# Mutations in a minibinder against the chloroplast ATP synthase epsilon chain

The target is the chloroplastic ATP synthase epsilon chain.

Target sequence: MKLNLYVLTPKRIIWDCEVKEIILSTNSGQIGVLPNHAPINTAVDMGPLRIRLLNDQWLTAVLWSGFARIVNNEIIILGNDAELGSDIDPEEAQQALEIAEANVSRAEGTKELVEAKVALRRARIRVEAVNWIPPSN

Starting binder sequence: DDDDDDDDDDEEDEVIELFARIQAKLLIDMLREDGGSSDEDIKRLIRAIANGDEEEIAKFGLSPEQIALVPMMLYHARKHPAFRAALKEAAQ

In silico complex, binder last:
Amino acid sequence: MKLNLYVLTPKRIIWDCEVKEIILSTNSGQIGVLPNHAPINTAVDMGPLRIRLLNDQWLTAVLWSGFARIVNNEIIILGNDAELGSDIDPEEAQQALEIAEANVSRAEGTKELVEAKVALRRARIRVEAVNWIPPSN
Amino acid sequence: DDDDDDDDDDEEDEVIELFARIQAKLLIDMLREDGGSSDEDIKRLIRAIANGDEEEIAKFGLSPEQIALVPMMLYHARKHPAFRAALKEAAQ
């Protein structure tokens, strides 16, 4: 059993392939989608999108928000922007995380703190994408 | 390879147009499933999005999942003539 996955941003087609499973980030948390899942139409939050290929290899991308529709084992995901996990330099991601953590500590006032926390969340997502350990079978 | 062959810009327009057509298709499909809008009303909505006509968009009683797609469409329609054109073609 399989899902047909199509992931697109304004700049490129990210994935157009058959998959066994996806893990999608929403504002209520991550959801796993297997074949024959009930229909979904949802905003996609900033976060990882993970797919399990037919050979059981997992791939990761980061979506910077978007929209997803799943119907009849067809998955269409539209992202405002995306990065492939493989394109993220782990050392750069870790350094950016440390900077973002420091900026939250230094933030003065409500606006600066909110902006610093958004930047921290983005930095954490990039680090999570490069350090993720797929589920064991 | 030719001097007038600016592949990156042409490919961006093709992908932006595809992005627009798929967004239009998803919105159309959701509205048809809802059953509350005629095809003419749906086309009017897509054209309103292409034109950034927020007053016209507001006249449609969109569901939360339908509304979730509209800001993305408005943002890209504002920035990309190719996106606007593709939406208008989908609304013909």

All structures and binding outcomes here are predictions drawn from a modeled interface, not measurements.

## I22T+P64K

I22T+P64K ranks better than the starting design and becomes the parent. In binder helix 1, Ile22 lies against target Tyr6 and Leu78, whereas the smaller Thr22 reaches only Leu78. Position 64, in binder helix 4, has no lasting contact with the target as either proline or lysine. The contacts do not explain the gain, and neither mutation can be credited alone.

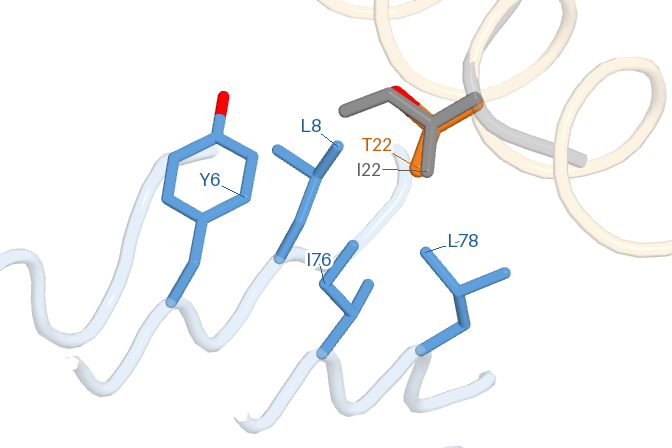
I22T is shown with the old side chain in gray, the new one in orange, and target Tyr6, Leu8, Ile76 and Leu78 in blue. Throughout, dashed lines are the polar contacts of just the one model drawn; the text goes by what most predictions agree on, which may be fewer bonds.

## M30I+H76S

With M30I+H76S, predicted affinity decreases sharply, and the parent is kept. In binder helix 1, Ile30 retains methionine's contacts with target Asn41 and Phe67. In helix 4, His76 rests against target Pro10 and hydrogen-bonds to target Asn80, but the short Ser76 only grazes Pro10 and loses the bond. Binder Glu65 also leaves target Asn41. Loss of the histidine is a plausible cause, although the branched isoleucine may contribute.

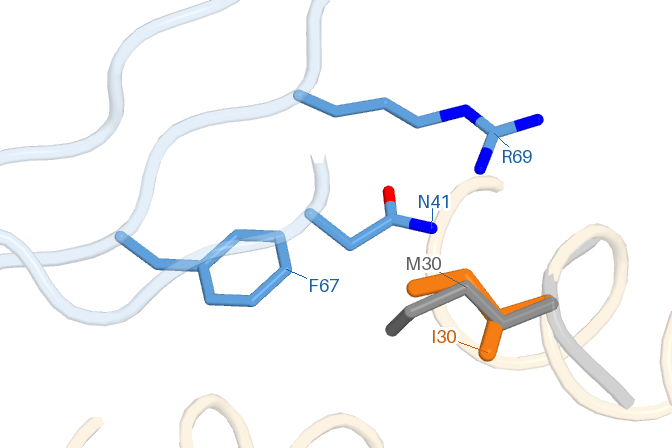
M30I is shown with target Asn41, Phe67 and Arg69.

## V15Q+L26V

V15Q+L26V is predicted to bind more tightly and is carried forward. Both positions lie in binder helix 1. Gln15 keeps valine's contacts with target Lys11 and Arg12 and adds hydrogen bonds to the backbone of target Thr9 and Arg12. Its flexible, neutral amide appears well suited to the backbone around this loop.

Val26 covers the same target residues as leucine did (Phe67, Arg69, Ile76 and Leu78), and binder Thr22 now also reaches target Leu8. The new hydrogen bonds may account for the gain, but the smaller valine could also let the helix settle more favorably.

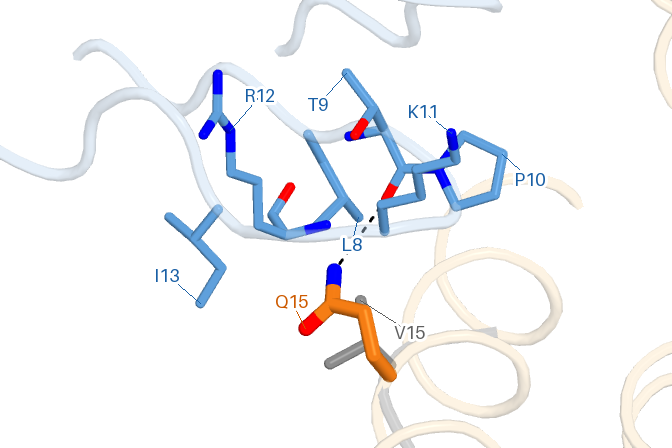
V15Q is shown beside the target segment from Leu8 to Ile13.

## L18R+E33A

L18R+E33A leaves predicted affinity essentially unchanged, so the parent stays. In binder helix 1, Arg18 contacts target Leu8 and Ile13 as leucine does, presumably through the nonpolar part of its side chain. Farther along the helix, Ala33 gives up the salt bridge from Glu33 to target Arg69, while binder Met30 gains contact with that arginine. The salt bridge therefore seems dispensable, unless the other changes offset its loss.

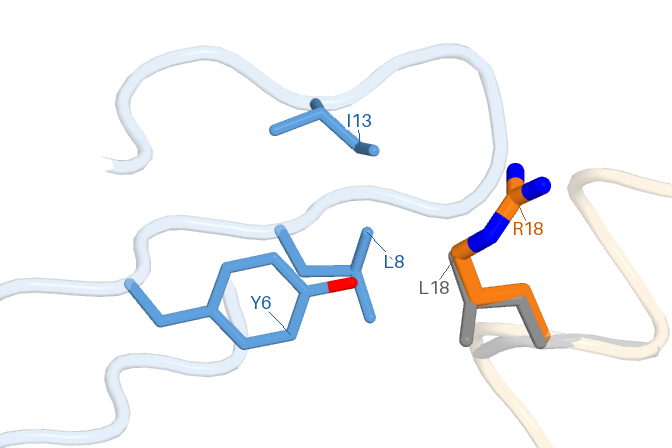
L18R is shown with target Tyr6, Leu8 and Ile13.

## F19I+E33R

The predicted effect of F19I+E33R is strongly negative, and the mutant is dropped. In helix 1 of the parent, Phe19 spans target Leu8, Thr9, Pro10 and Leu78, and Glu33 pairs with target Arg69. The mutant cannot be placed reliably on the target, so its contacts are unknown. Isoleucine may fail to cover the surface under the ring, and Arg33 may be repelled by target Arg69.

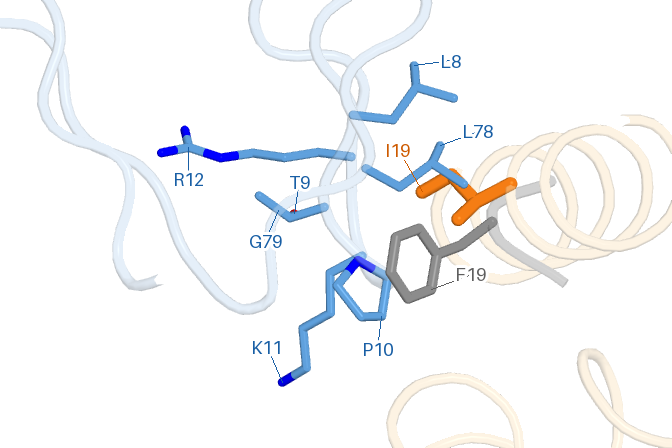
F19I is shown with target residues including Leu8, Thr9, Pro10 and Leu78.

## V26P+D29H

V26P+D29H ranks far worse than the parent, which is retained. Binder Val26 sits against target Phe67, Arg69, Ile76 and Leu78, while binder Asp29 only brushes Arg69. No dependable binding arrangement emerges for the mutant. Proline lacks the backbone amide hydrogen needed within a helix, so it probably distorts helix 1 where it crosses this largely hydrophobic patch. An effect of His29 cannot be excluded.

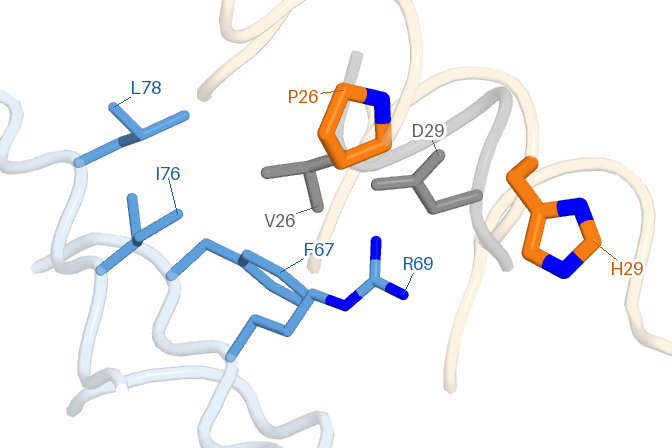
V26P+D29H is shown with target Phe67, Arg69, Ile76 and Leu78.

## E40G+E55A+Q66E

E40G+E55A+Q66E ranks about level with the parent and is not adopted. The mutations fall in binder helices 2, 3 and 4, respectively, and none of these positions engages the target consistently before or after. That is consistent with the changes in charge having little net effect.

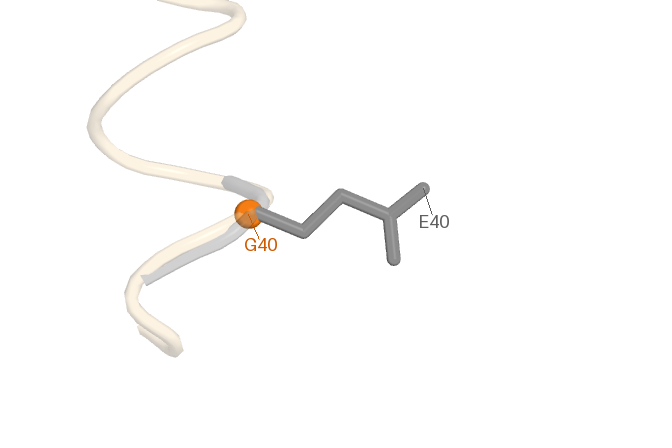
E40G is shown with no target residue close enough to be drawn.

## Q15T+L18M

Q15T+L18M is expected to bind about as tightly as the parent, which remains in place. In binder helix 1, Thr15 still touches target Lys11 and Arg12 but lacks glutamine's hydrogen bonds to the target backbone. Met18 preserves leucine's contacts with target Leu8 and Ile13. Unless methionine compensates, those hydrogen bonds are not essential, which cautions against crediting them alone for the V15Q+L26V gain.

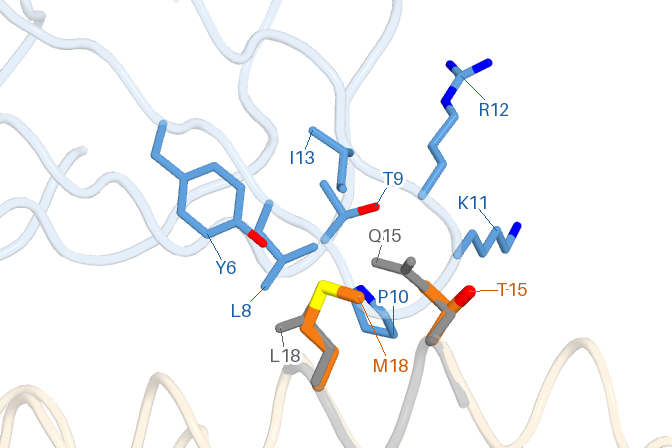
Q15T+L18M is shown with target Tyr6 and the segment from Leu8 to Ile13.

## Q15K+F19L

For Q15K+F19L, predicted affinity decreases greatly, and the mutant is discarded. Binder helix 1 loses both the amide that bonds to the backbone of target Thr9 and Arg12 and the ring that bridges target Pro10 and Leu78. The modeled complex is too uncertain to assign new contacts. Lys15 would bring positive charge near target Lys11 and Arg12, and Leu19, although hydrophobic, may be a poor substitute for a broad, flat ring.

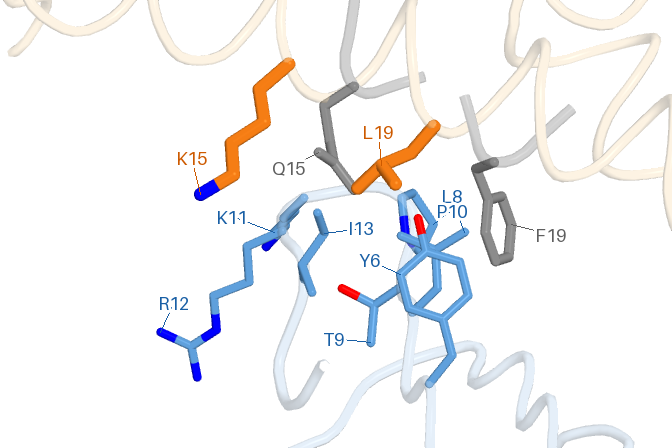
Q15K+F19L is laid onto the parent's pose, with target Tyr6 and Leu8 through Ile13.

## F19Y+M72Q

F19Y+M72Q has a roughly neutral predicted effect and does not replace the parent. In binder helix 1, Tyr19 keeps phenylalanine's contacts with target Leu8, Thr9, Pro10 and Leu78, and also meets target Gly79, hydrogen-bonding to its backbone. In helix 4, Gln72 retains methionine's contact with target Asn80 but loses Gly66 and Leu78. Preserving the aromatic ring seems to preserve the fit, although a gain at one position could mask a loss at the other.

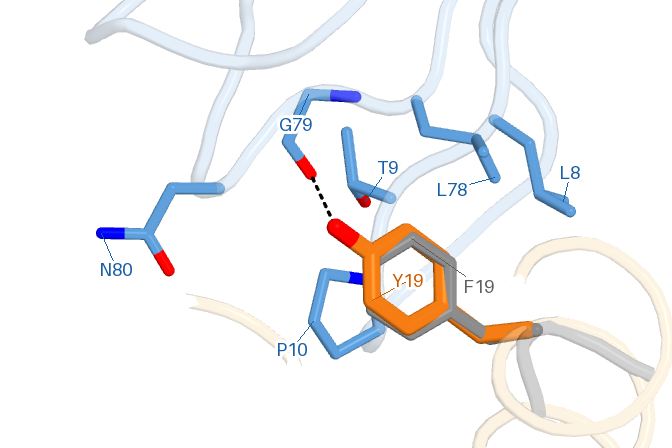
F19Y is shown with target Leu8, Thr9, Pro10, Leu78, Gly79 and Asn80.

## Q15Y+F19V+D29Y

Q15Y+F19V+D29Y is predicted to bind much more weakly, leaving the parent unchanged. In binder helix 1, Val19 reaches target Leu8 and Pro10 but no longer Thr9 or Leu78. Tyr15 lies against target Leu8, Pro10 and Arg12 and bonds to the backbone of Thr9 and Ile13, while Tyr29, like aspartate, only skims target Arg69.

Binder Ala68 gains contact with target Ala43, but binder Leu18 loses target Ile13 and binder Thr22 loses target Leu78. A bulkier residue at 15 together with a smaller one at 19 may tilt the helix away from the target's strands.

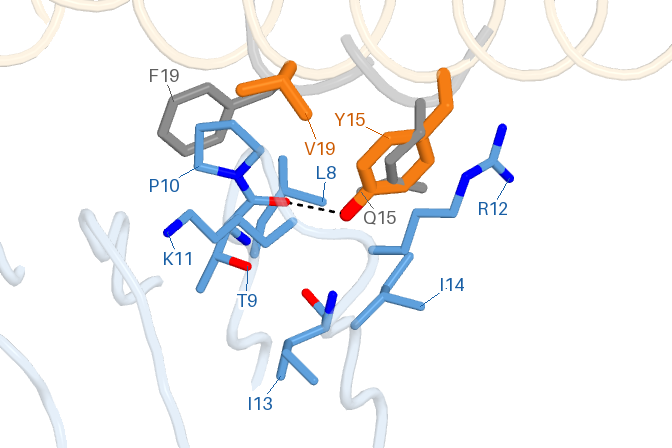
Q15Y+F19V is shown along the target segment from Leu8 to Ile14.

## Q15E+D29S+H76R

Q15E+D29S+H76R is expected to reduce affinity and is set aside. In binder helix 1, Glu15 touches only target Lys11, losing Arg12 and the backbone hydrogen bonds, and neighboring Leu18 loses target Leu8. Ser29 turns a marginal contact with target Arg69 into a hydrogen bond, and binder Met30 also reaches that arginine. In helix 4, Arg76 stays against target Pro10 and bonds to the backbone of target Asn80.

The losses around position 15 may outweigh these additions. Glutamate complements the local positive charge, but unlike glutamine its side chain cannot donate a hydrogen bond.

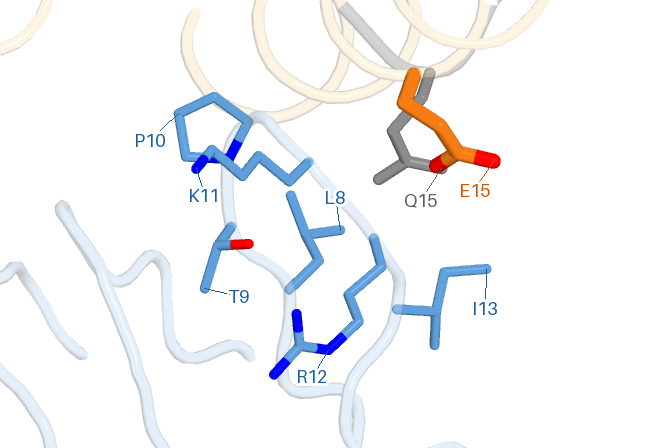
Q15E is shown with target Leu8, Thr9, Pro10, Lys11, Arg12 and Ile13.

## E33R+L69Y

E33R+L69Y ranks much worse, and the parent stands. In binder helix 1, Arg33 loses the salt bridge to target Arg69 and makes only glancing contact with target Pro39, while binder Asp29 takes over the pairing with Arg69. In helix 4, Tyr69 keeps leucine's contact with target Phe67 and extends to Leu78, but binder Val26 loses Phe67.

Since the salt bridge was lost with little effect in L18R+E33A, crowding by tyrosine or repulsion from the reversed charge is a likelier cause. This mutant cannot separate them.

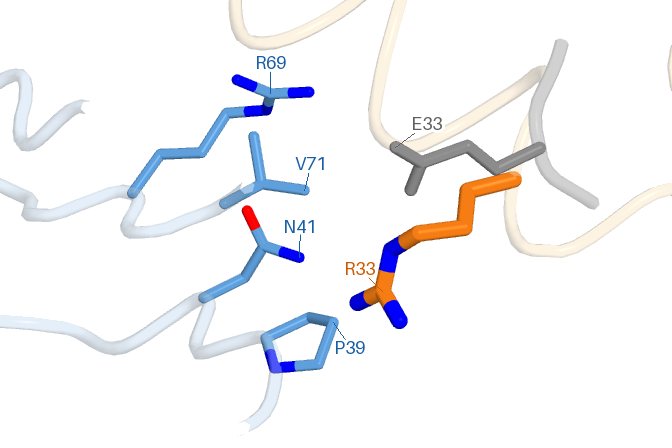
E33R is shown with target Pro39, Asn41, Arg69 and Val71.

## Q15Y+F19I

Q15Y+F19I has a large negative predicted effect and is not kept. In binder helix 1, Tyr15 contacts target Pro10 through Ile13 and hydrogen-bonds to the backbone of Thr9, Arg12 and Ile13, a wider footprint than glutamine's. Ile19, however, retains only target Leu8. Binder Leu18 separates from target Leu8 and Ile13, and binder Thr22 from target Leu78. The added polar contact apparently cannot make up for lost hydrophobic packing along the helix.

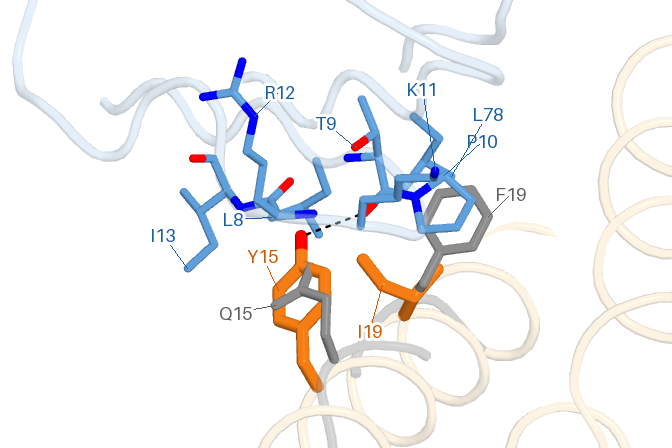
Q15Y+F19I is shown with target Leu8 through Ile13 and Leu78.

## Q23A+I67K+P71A

With Q23A+I67K+P71A, predicted affinity increases, and the mutant becomes the parent. In binder helix 1, Ala23 contacts target Leu78 as glutamine did, but offers it a small, nonpolar side chain. Positions 67 and 71 in helix 4 make no persistent target contact in either form, although nearby Glu65 gains contact with target Phe67. Alanine may suit Leu78 better, and replacing Pro71 may make helix 4 more regular, but no mutation is isolated here.

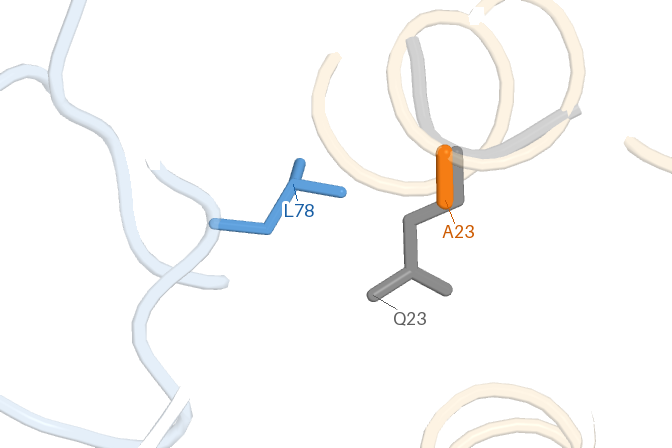
Q23A is shown beside target Leu78.

## A23P+D29Y+L69Q

A23P+D29Y+L69Q is expected to reduce affinity severely and is dropped. In the parent, Ala23 meets target Leu78, Asp29 lightly touches target Arg69, and Leu69 rests against target Phe67. The mutant has no trustworthy placement on the target. Pro23 may disrupt binder helix 1, as proposed for Pro26, and Gln69 in helix 4 would set a polar amide against an aromatic ring. The role of Tyr29 is unresolved.

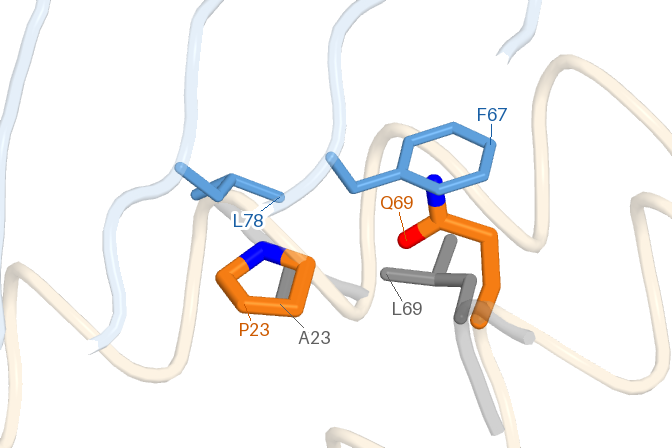
A23P+L69Q is laid onto the parent's pose, with target Phe67 and Leu78.

## L18H+M72E

L18H+M72E makes little difference to predicted affinity, and the parent is retained. In binder helix 1, His18 exchanges leucine's packing against target Leu8 and Ile13 for a hydrogen bond to Tyr6. In helix 4, Glu72 replaces methionine's contacts with target Gly66, Phe67, Leu78 and Asn80 with a hydrogen bond to Asn80, against which binder His76 now also lies. The new polar interactions may roughly balance the lost packing.

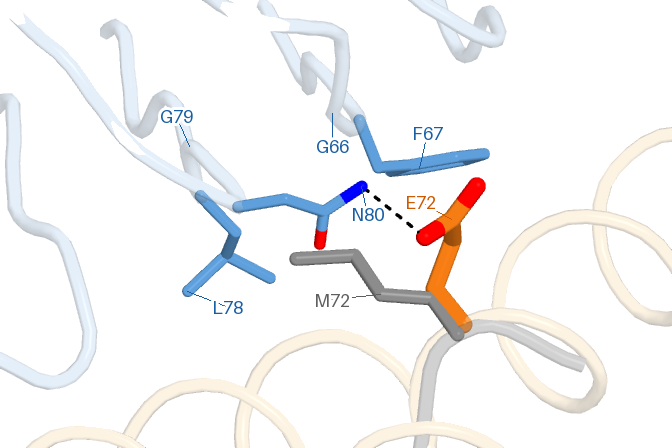
M72E is shown with target Gly66, Phe67, Leu78, Gly79 and Asn80.

## Final design: V15Q+I22T+Q23A+L26V+P64K+I67K+P71A

The best design is the Q23A+I67K+P71A mutant, which also inherits I22T+P64K and V15Q+L26V. It ranks far better than the starting binder, and its interface is predicted with confidence.

Final binder sequence: DDDDDDDDDDEEDEQIELFARTAAKVLIDMLREDGGSSDEDIKRLIRAIANGDEEEIAKFGLSKEQKALVAMMLYHARKHPAFRAALKEAAQ

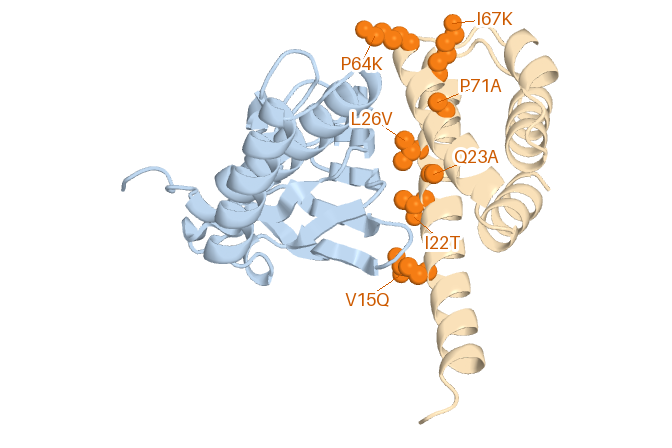
The final complex is shown with the target in pale blue, the binder in pale orange, and side chains that differ from the start as orange spheres.

## What the target favors in a binder

The predictions favor a binder whose helices 1 and 4 cover target Leu8, Pro10, Phe67 and Leu78. The clearest preference is for an aromatic ring at binder position 19. Phenylalanine and tyrosine are accommodated, whereas every mutant with isoleucine, leucine or valine there ranks far worse, though always alongside other mutations. Compact side chains at binder 22, 23 and 26 (threonine, alanine and valine) accompany the gains and all meet target Leu78. Binder Met30, Ala68 and Leu69 provide nonpolar contact with target Phe67, while binder His76 links target Pro10 and Asn80 and appears worth preserving.

At binder position 15, the predictions favor a neutral polar residue, either glutamine or threonine. Positions 18 and 72 accept varied chemistry, and position 33 accepts glutamate or alanine. Within the combinations tested, the predictions argue against proline at binder 23 or 26, charged or bulky residues at 15, arginine at 33, tyrosine or glutamine at 69, and serine or arginine at 76. Overall, they favor keeping helix 1 intact and closely seated on the target's hydrophobic strands over adding hydrogen bonds.